Nanobody mutations against a carboxypeptidase regulatory-like domain

The target was a bacterial carboxypeptidase regulatory-like domain-containing protein.

Target sequence: MKKLIFAALFALTNSTLAADNTGSIAGAADAGAQIVVTNLATGEITGIMAKCDGSYRAEGLKPGRYQIIEGGPHHAAREVGVSAGKESQVDLAPASKASKCKPHD

Starting nanobody, numbered sequentially like the target: EVQLVESGGGLVQPGGSLTLSCAASGFTISSYMMAWYRQAPGKKRELVAGIDVNGYEFYMDSVKGRFTISRDNAKNSVYLQMNSLRAEDTAVYYCAAIKLSRGFVARYWGQGTLVTVSS

Here is the predicted structure of the unmutated complex.
């Protein structure tokens, strides 16, 4: 069974009550990009940075509607829904293969 | 003590303009992404515009072309120029600072400044 083991309990085969009450957002972004995720209901903000391979993942998000924003040359803003136990795929920049992140200014 | 203090709100007629300011103290904004959020009566807060540490700007579609965010790291301040104001822009506007070191959120909110657009 997929994602039924998060957060809390499960007797085993089926999780039912201890289902993870959080979800995630992931996708492509510019390598090292600064990414901000805002819960539109509460105003809670989560900041993350994309990895050097151009991927990002914001996890532990309560269910709800979010704004997700990437700074940098492609500066993108998207609205996305998050559901418990699910990962929403949102690409903020074209997928790219960066062999390494730039270490300067 | 860390503070963000918004100013410049007020009553303005549709089609008018206002400039909001956000002054930071107790920390230096240069390593923070800065943003303006708003909360209209009876609604939850929403992002309006943001500006990252490198100066790249982002806008919601509803304000693109009418609002301009800027930062002045030397004055430790962020601004929102609001033009062509509409009744639906009525809200309390909040400044936010978001630290992104090591992928953690270190965020500060201001107290807000009220913008009322009505005839």
């Amino acid at each position: 069974m997929k994602k039924l083991i998060f957060a809390a309990l499960f007797a085993l085969t089926n999780s039912t009550l201890a289902a993870d009450n959080t979800g995630s957002i992931a996708g492509a972004a510019d390598a090292g990009a600064q990414i901000v995720v805002t819960n539109l209901a509460t105003g809670e903000i989560t900041g993350i940075m994309a990895k050097c391979d151009g991927s990002y993942r914001a996890e532990g998000l309560k269910p709800g509607r979010y704004q997700i924003i990437e700074g940098g040359p492609h500066h993108a803003a998207r609205e996305v829904g998050v559901s418990a136990g699910k990962e929403s795929q949102v690409d903020l920049a074209p997928a790219s293969k960066a062999s390494k992140c730039k270490p300067h200014d | 003590e860390v503070q963000l203090v918004e100013s410049g709100g007020g009553l303005v007629q549709p089609g008018g303009s206002l400039t909001l300011s956000c002054a930071a103290s107790g920390f230096t904004i240069s390593s923070y992404m800065m943003a303006w959020y708003r909360q209209a009566p009876g609604k939850k807060r929403e992002l309006v515009a943001g500006i990252d540490v490198n100066g790249y700007e982002f806008y919601m579609d509803s304000v693109k072309g009418r609002f301009t965010i800027s930062r002045d790291n030397a004055k430790n301040s962020v601004y929102l120029q609001m033009n062509s104001l509409r009744a639906e822009d009525t809200a309390v506007y909040y400044c936010a600072a978001i630290k992104l070191s090591r992928g953690f959120v270190a965020r500060y909110w201001g107290q807000g400044t009220l913008v009322t657009v009505s005839s």

All structures were predicted, and each mutation's effect came from comparing those predicted interfaces, with nothing measured.

1. The first variant carried Glu57Thr in the binder's CDR2, where the glutamate only grazed target His75. Computed binding went down, and the starting design remained the reference. The variant could not be placed reliably on the target, and losing so marginal a contact did not explain the drop.

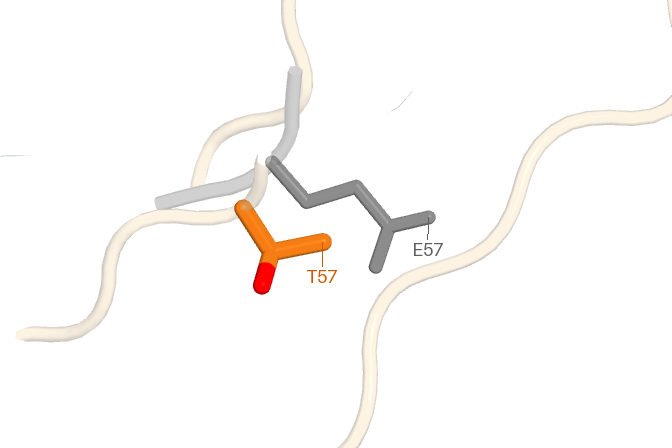
Glu57Thr, with the old side chain gray and the new one orange; target residues, blue in close-ups, are too distant to appear here. Throughout, dashed lines are the polar contacts of just the one model drawn; a bond that most other predictions lack is treated as absent in the text.

2. Asp52Lys and Phe58Ser in CDR2 were combined with Arg107Lys in CDR3. Asp52 had hydrogen-bonded to the backbone of target Gly72, Phe58 had covered target Ile69, Gly71 and His75, and Arg107 had rested on target Ile45. Computed binding fell sharply. No dependable pose emerged. Reversing the charge at position 52 plausibly broke the hydrogen bond, although the other mutations may have contributed.

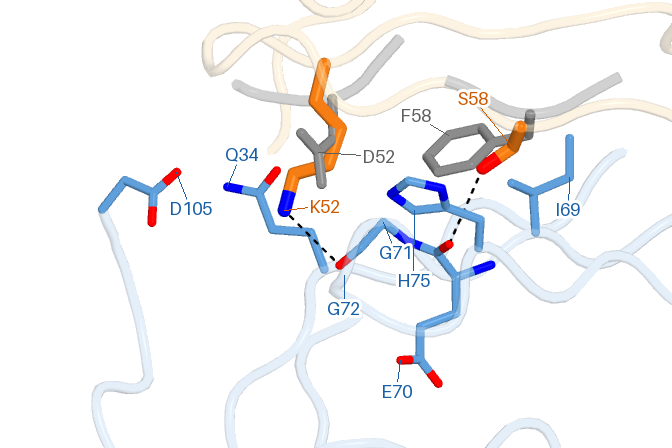
Phe58Ser and Asp52Lys, with target residues including Ile69, Gly71, Gly72 and His75.

3. Tyr56Val in CDR2 replaced a ring lying against target Gly72, while Leu100Tyr in CDR3 replaced a side chain touching target Gln34 and Gly47. The pair sent computed binding far down and left the binder's position uncertain. Valine may have covered the target loop poorly, or tyrosine may have been too bulky for the leucine's place.

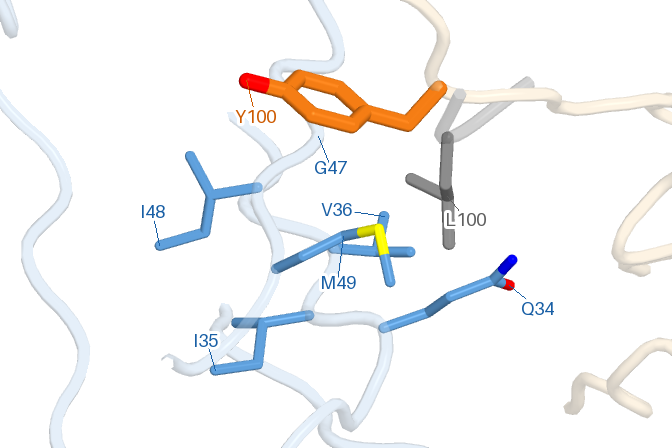
Leu100Tyr, with target Gln34 to Val36 and Gly47 to Met49.

4. Met33Tyr in CDR1 was paired with Arg107Tyr in CDR3. The methionine had contacted target Gln34 and Val36, and the arginine target Ile45. Computed binding declined, so the starting design was still the reference. With no trustworthy pose, one could only suspect that a rigid ring fitted less easily than a flexible chain at one or both sites.

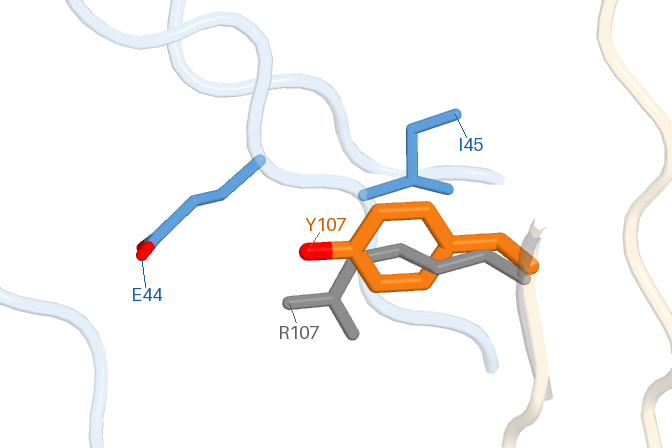
Arg107Tyr, with target Glu44 and Ile45.

5. Phe104Gly and Val105Phe changed adjacent CDR3 residues. Phe104 had no consistent target contact, whereas Val105 lay on target Thr46 and Gly47. Computed binding went up substantially, and this variant became the reference. Gly104 made no stable contact either, but Phe105 spanned target Ile45, Thr46 and Gly47. The binder also shifted, bringing its Lys44, Tyr56 and Met60 against target Thr42, His75 and Gln67, respectively. Glycine in a strand leaves backbone exposed, so target Gly47 probably offered a good bed for a flat ring. Added loop flexibility from binder Gly104 may also have helped.

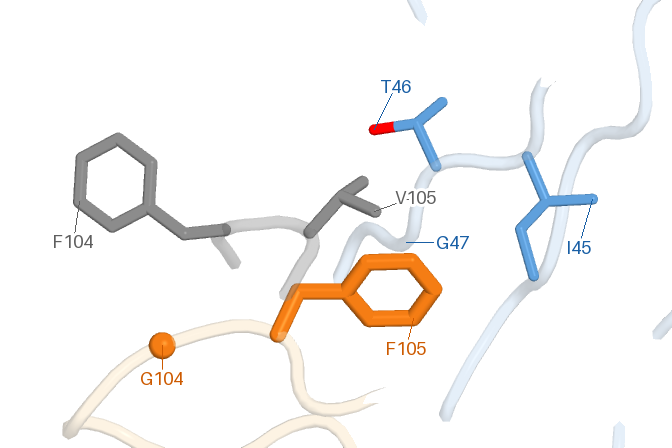
Val105Phe and Phe104Gly, with target Ile45, Thr46 and Gly47.

6. Phe58Thr and Phe105Asn exchanged two rings for small polar groups. Phe58 had touched target Ile69 and His75, and Phe105 the target strand from Ile45 to Gly47. A large fall in computed binding followed. Thr58 kept the old partners, reached target Ala77 and hydrogen-bonded to the backbone of target Glu70. Asn105 bonded to the backbone of target Gly47 but gave up Ile45 and Thr46. Among other rearrangements, binder Leu100 lost a backbone hydrogen bond to target Gln34. Polar groups must shed water to pair, so the new bonds may not have repaid the lost nonpolar packing.

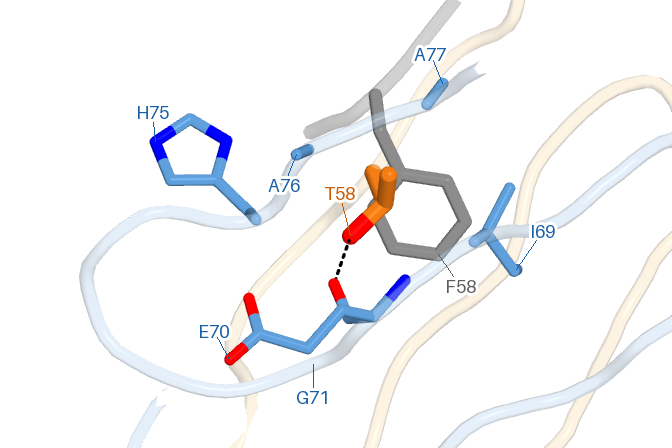
Phe58Thr, with target residues including Ile69, Glu70, His75 and Ala77.

7. Glu57Thr and Phe58Ala in CDR2 came with Arg102Glu in CDR3. Glu57 had brushed target His75, Phe58 had leaned on target Ile69 and His75, and Arg102 had met target His104. Computed binding rose, and all three mutations entered the reference. Thr57 formed a backbone hydrogen bond to target His75, Ala58 retained both of the ring's partners, and Glu102 had no persistent contact. Because Glu57Thr alone had been unfavorable in the starting design, context seemed to matter. Perhaps the smaller residue at 58 let the CDR2 backbone approach the target.

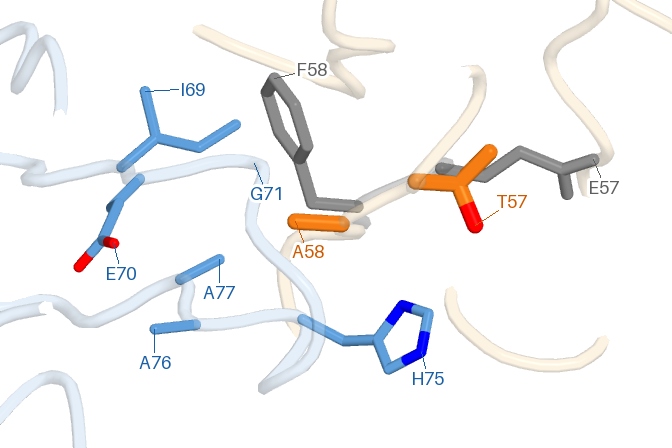
Phe58Ala and Glu57Thr, with target Ile69 to Gly71 and His75 to Ala77.

8. In CDR3, Lys99His altered a residue in faint contact with target Gln34, and Phe105Ile altered the ring across target Ile45 to Gly47. Computed binding went down. His99 just reached target Asp105, and Ile105 held only target Thr46, although binder Met33 gained contact with target Val36. The likely lesson was that a branched hydrophobic side chain could not cover this strand as a flat ring did.

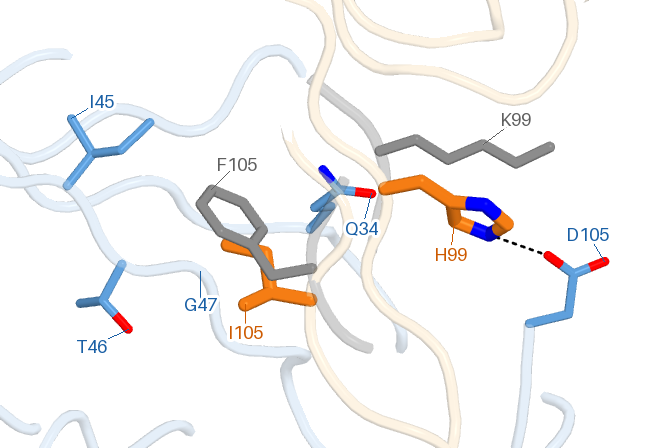
Phe105Ile and Lys99His, with target Gln34, Ile45 to Gly47 and Asp105.

9. Asp52Leu, Tyr56Thr and Tyr59Ile all lay in CDR2. Asp52 had touched target Gly71 and bonded to the Gly72 backbone, Tyr56 had covered target Gly72, Pro73 and His75, and Tyr59 had skimmed target Ala77. Computed binding dropped steeply. The prediction settled on no clear arrangement. Since leucine's side chain cannot hydrogen-bond and threonine offers less surface than tyrosine, the hold on this target loop had probably weakened.

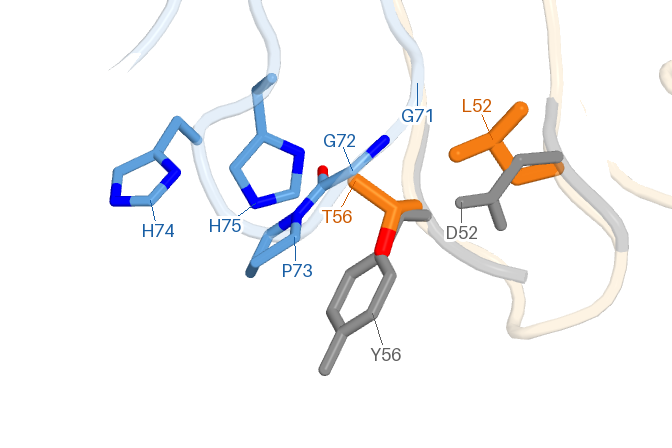
Asp52Leu and Tyr56Thr, with the variant laid onto the earlier design's pose beside target Gly71 to His75.

10. Asp52Arg alone replaced the CDR2 aspartate that met target Gly71 and bonded to the Gly72 backbone. This was enough to drive computed binding far down. New contacts could not be assigned with confidence, but the single mutation tied the loss to position 52. A short carboxylate can accept a hydrogen bond from a backbone amide, a role that long, positive arginine presumably could not fill.

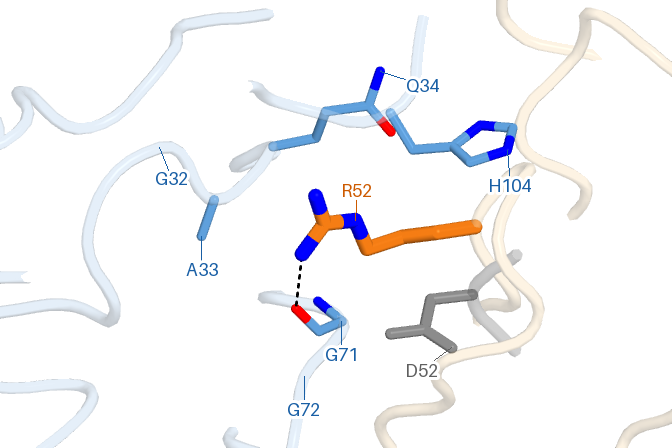
Asp52Arg, with target residues including Gln34, Gly71 and Gly72.

11. Ile98Tyr and Phe105Trp enlarged two CDR3 side chains, which had rested on target Val36 and on target Ile45 to Gly47, respectively. Computed binding came out much lower. Tyr98 touched target Val36 and Ile45, while Trp105 kept target Thr46 and Gly47 but traded Ile45 for Gln34. These contacts did not explain so large a loss, though crowding was a possibility.

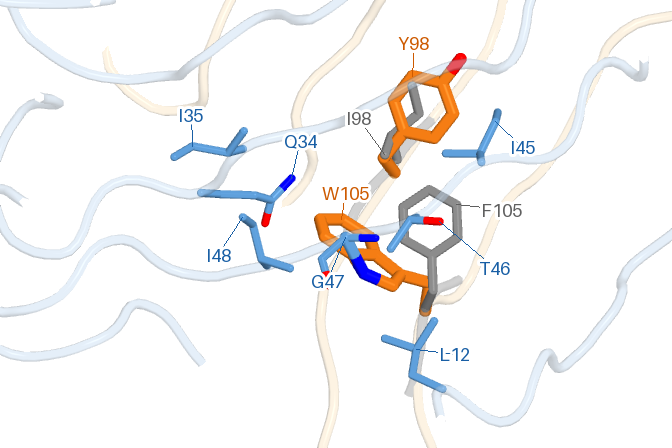
Phe105Trp and Ile98Tyr, with the old binder laid onto the new pose and target residues including Gln34 and Ile45 to Ile48.

12. This variant combined Asp52Leu, Tyr56Gly and Leu100Phe. Asp52 and Tyr56 had held the target loop around Gly72. Leu100 had nestled among target Gln34, Gly47, Ile48 and Met49, with a backbone hydrogen bond to Gln34. Computed binding went down by a wide margin. Leu52 touched target Gly71 without bonding to Gly72, and Gly56 scarcely reached the loop. Phe100 gained target Val36 but lost Ile48, Met49 and the hydrogen bond, while binder Ile98 lost its contact with Val36. Both CDR2 and CDR3 appeared to fit less well.

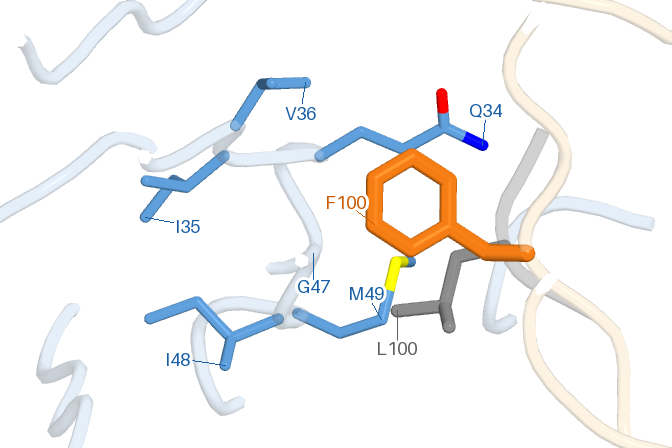
Leu100Phe, with target Gln34 to Val36 and Gly47 to Met49.

13. Ile98His changed only the CDR3 residue lying against target Val36. The result was a steep decline in computed binding. No reliable pose was found. A polar ring probably suited this nonpolar patch poorly, and together with the earlier tyrosine variant, this suggested a preference for a compact aliphatic side chain.

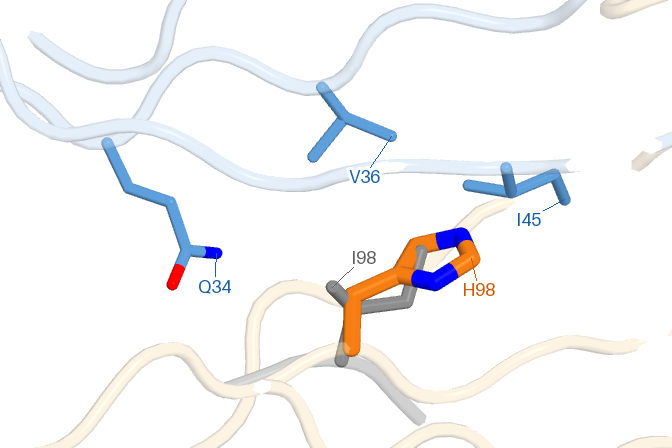
Ile98His, with target Gln34, Val36 and Ile45.

14. Met33Phe replaced the CDR1 methionine, which in the reference made only glancing contact with target Gln34, Val36 and Gly71. Computed binding went up, and the mutation was carried forward. Phe33 settled against target Val36 and Ile69, and binder Met60 gained contact with target Glu79. The ring seemed to bridge nonpolar side chains on two target strands that methionine had left loosely covered.

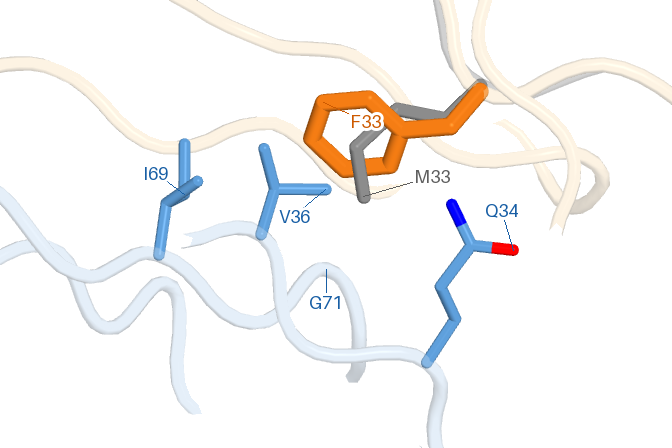
Met33Phe, with target Gln34, Val36, Ile69 and Gly71.

15. Phe33Tyr, Asp52Leu and Leu100Ile changed one residue in each CDR. Phe33 had bridged target Val36 and Ile69, Asp52 had bonded to target Gly72, and Leu100 had contacted target Gln34 and Gly47 to Met49. Computed binding fell heavily. In a shifted pose, Tyr33 lost target Ile69, Leu52 lacked the hydrogen bond, and Ile100 kept its packing but lost the backbone bond to target Gln34. The bond from binder Thr57 to target His75 also disappeared. Several losses probably added up, and no single mutation could be blamed.

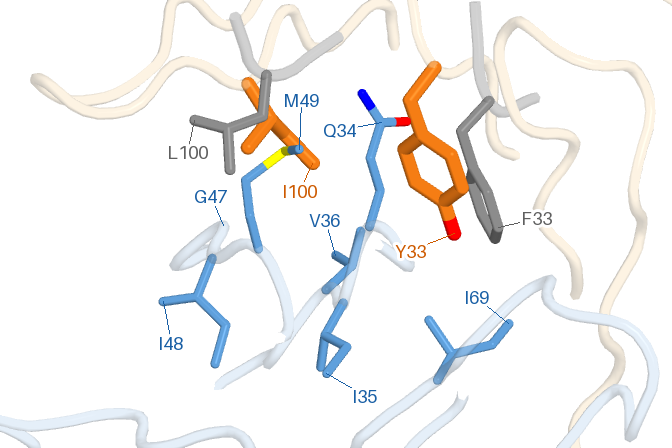
Leu100Ile and Phe33Tyr, with target residues including Gln34, Val36, Met49 and Ile69.

16. Gly50Ala added a methyl group in CDR2, where glycine had hardly touched target Ile69, and Phe105Tyr added a hydroxyl to the ring over target Ile45 to Gly47. Computed binding went down sharply. Ala50 pressed against target Ile69, while Tyr105 hydrogen-bonded to the backbone of target Ile45 but left Gly47. Binder Leu100 lost its bond to target Gln34, and binder Met60 its contact with target Glu79. Either small addition could have disturbed a close fit.

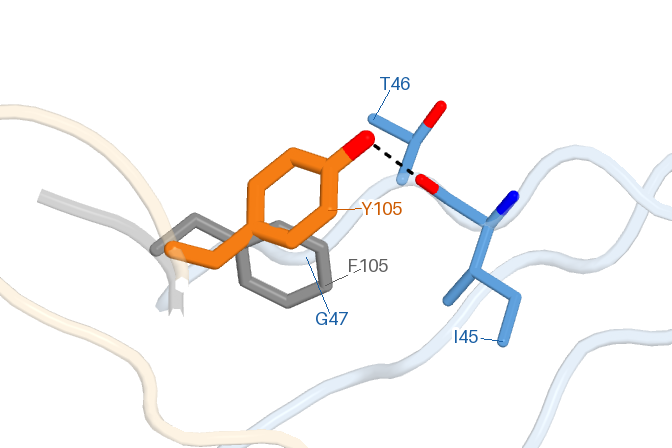
Phe105Tyr, with target Ile45, Thr46 and Gly47.

The best design overall was variant 14, with computed binding far above that of the start and a confidently predicted interface. It carried Met33Phe, Glu57Thr, Phe58Ala, Arg102Glu, Phe104Gly and Val105Phe.

Final sequence: EVQLVESGGGLVQPGGSLTLSCAASGFTISSYFMAWYRQAPGKKRELVAGIDVNGYTAYMDSVKGRFTISRDNAKNSVYLQMNSLRAEDTAVYYCAAIKLSEGGFARYWGQGTLVTVSS

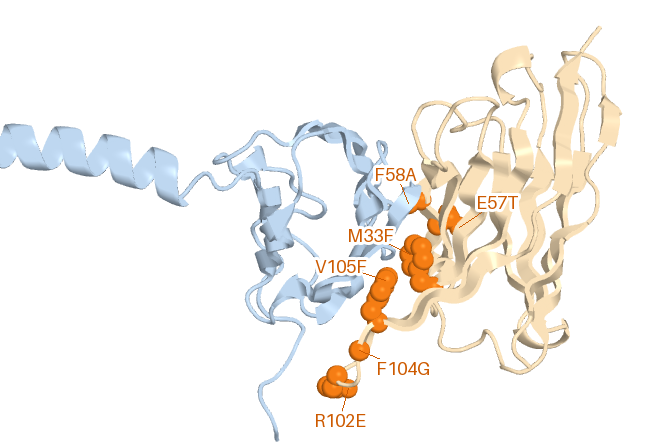
The whole final complex, with the target pale blue, the binder pale orange and the side chains that differ from the start as orange spheres.

The predictions favored closely fitted nonpolar side chains over the target's strands. Binder Phe33 covered target Val36 and Ile69, binder Ile98 met target Val36 and Ile45, and binder Phe105 lay along target Ile45 to Gly47. Binder Leu100 packed against target Gly47 to Met49 and made a backbone hydrogen bond to Gln34. Binder Tyr37, Arg107 and Trp109 surrounded target Ile45. The framework also supplied hydrogen bonds from Tyr37 and Leu47 to target Thr38 and Gln67, although no framework position was varied.

At the target loop from Gly71 to His75, the favored arrangement had a short hydrogen-bond acceptor at binder position 52 (Asp), a ring at 56 (Tyr), and a backbone hydrogen bond from Thr57 beside a small Ala58.

The clearest things to avoid were arginine at binder position 52 and histidine at 98, each of which greatly lowered computed binding on its own. Every other variant that replaced Asp52, Tyr56, Ile98, Leu100 or Phe105 also did worse, though always with accompanying mutations. Overall, the predictions favored keeping the backbone hydrogen bonds and the phenylalanine packing at 33 and 105 over adding further bulk or polar groups on the strands.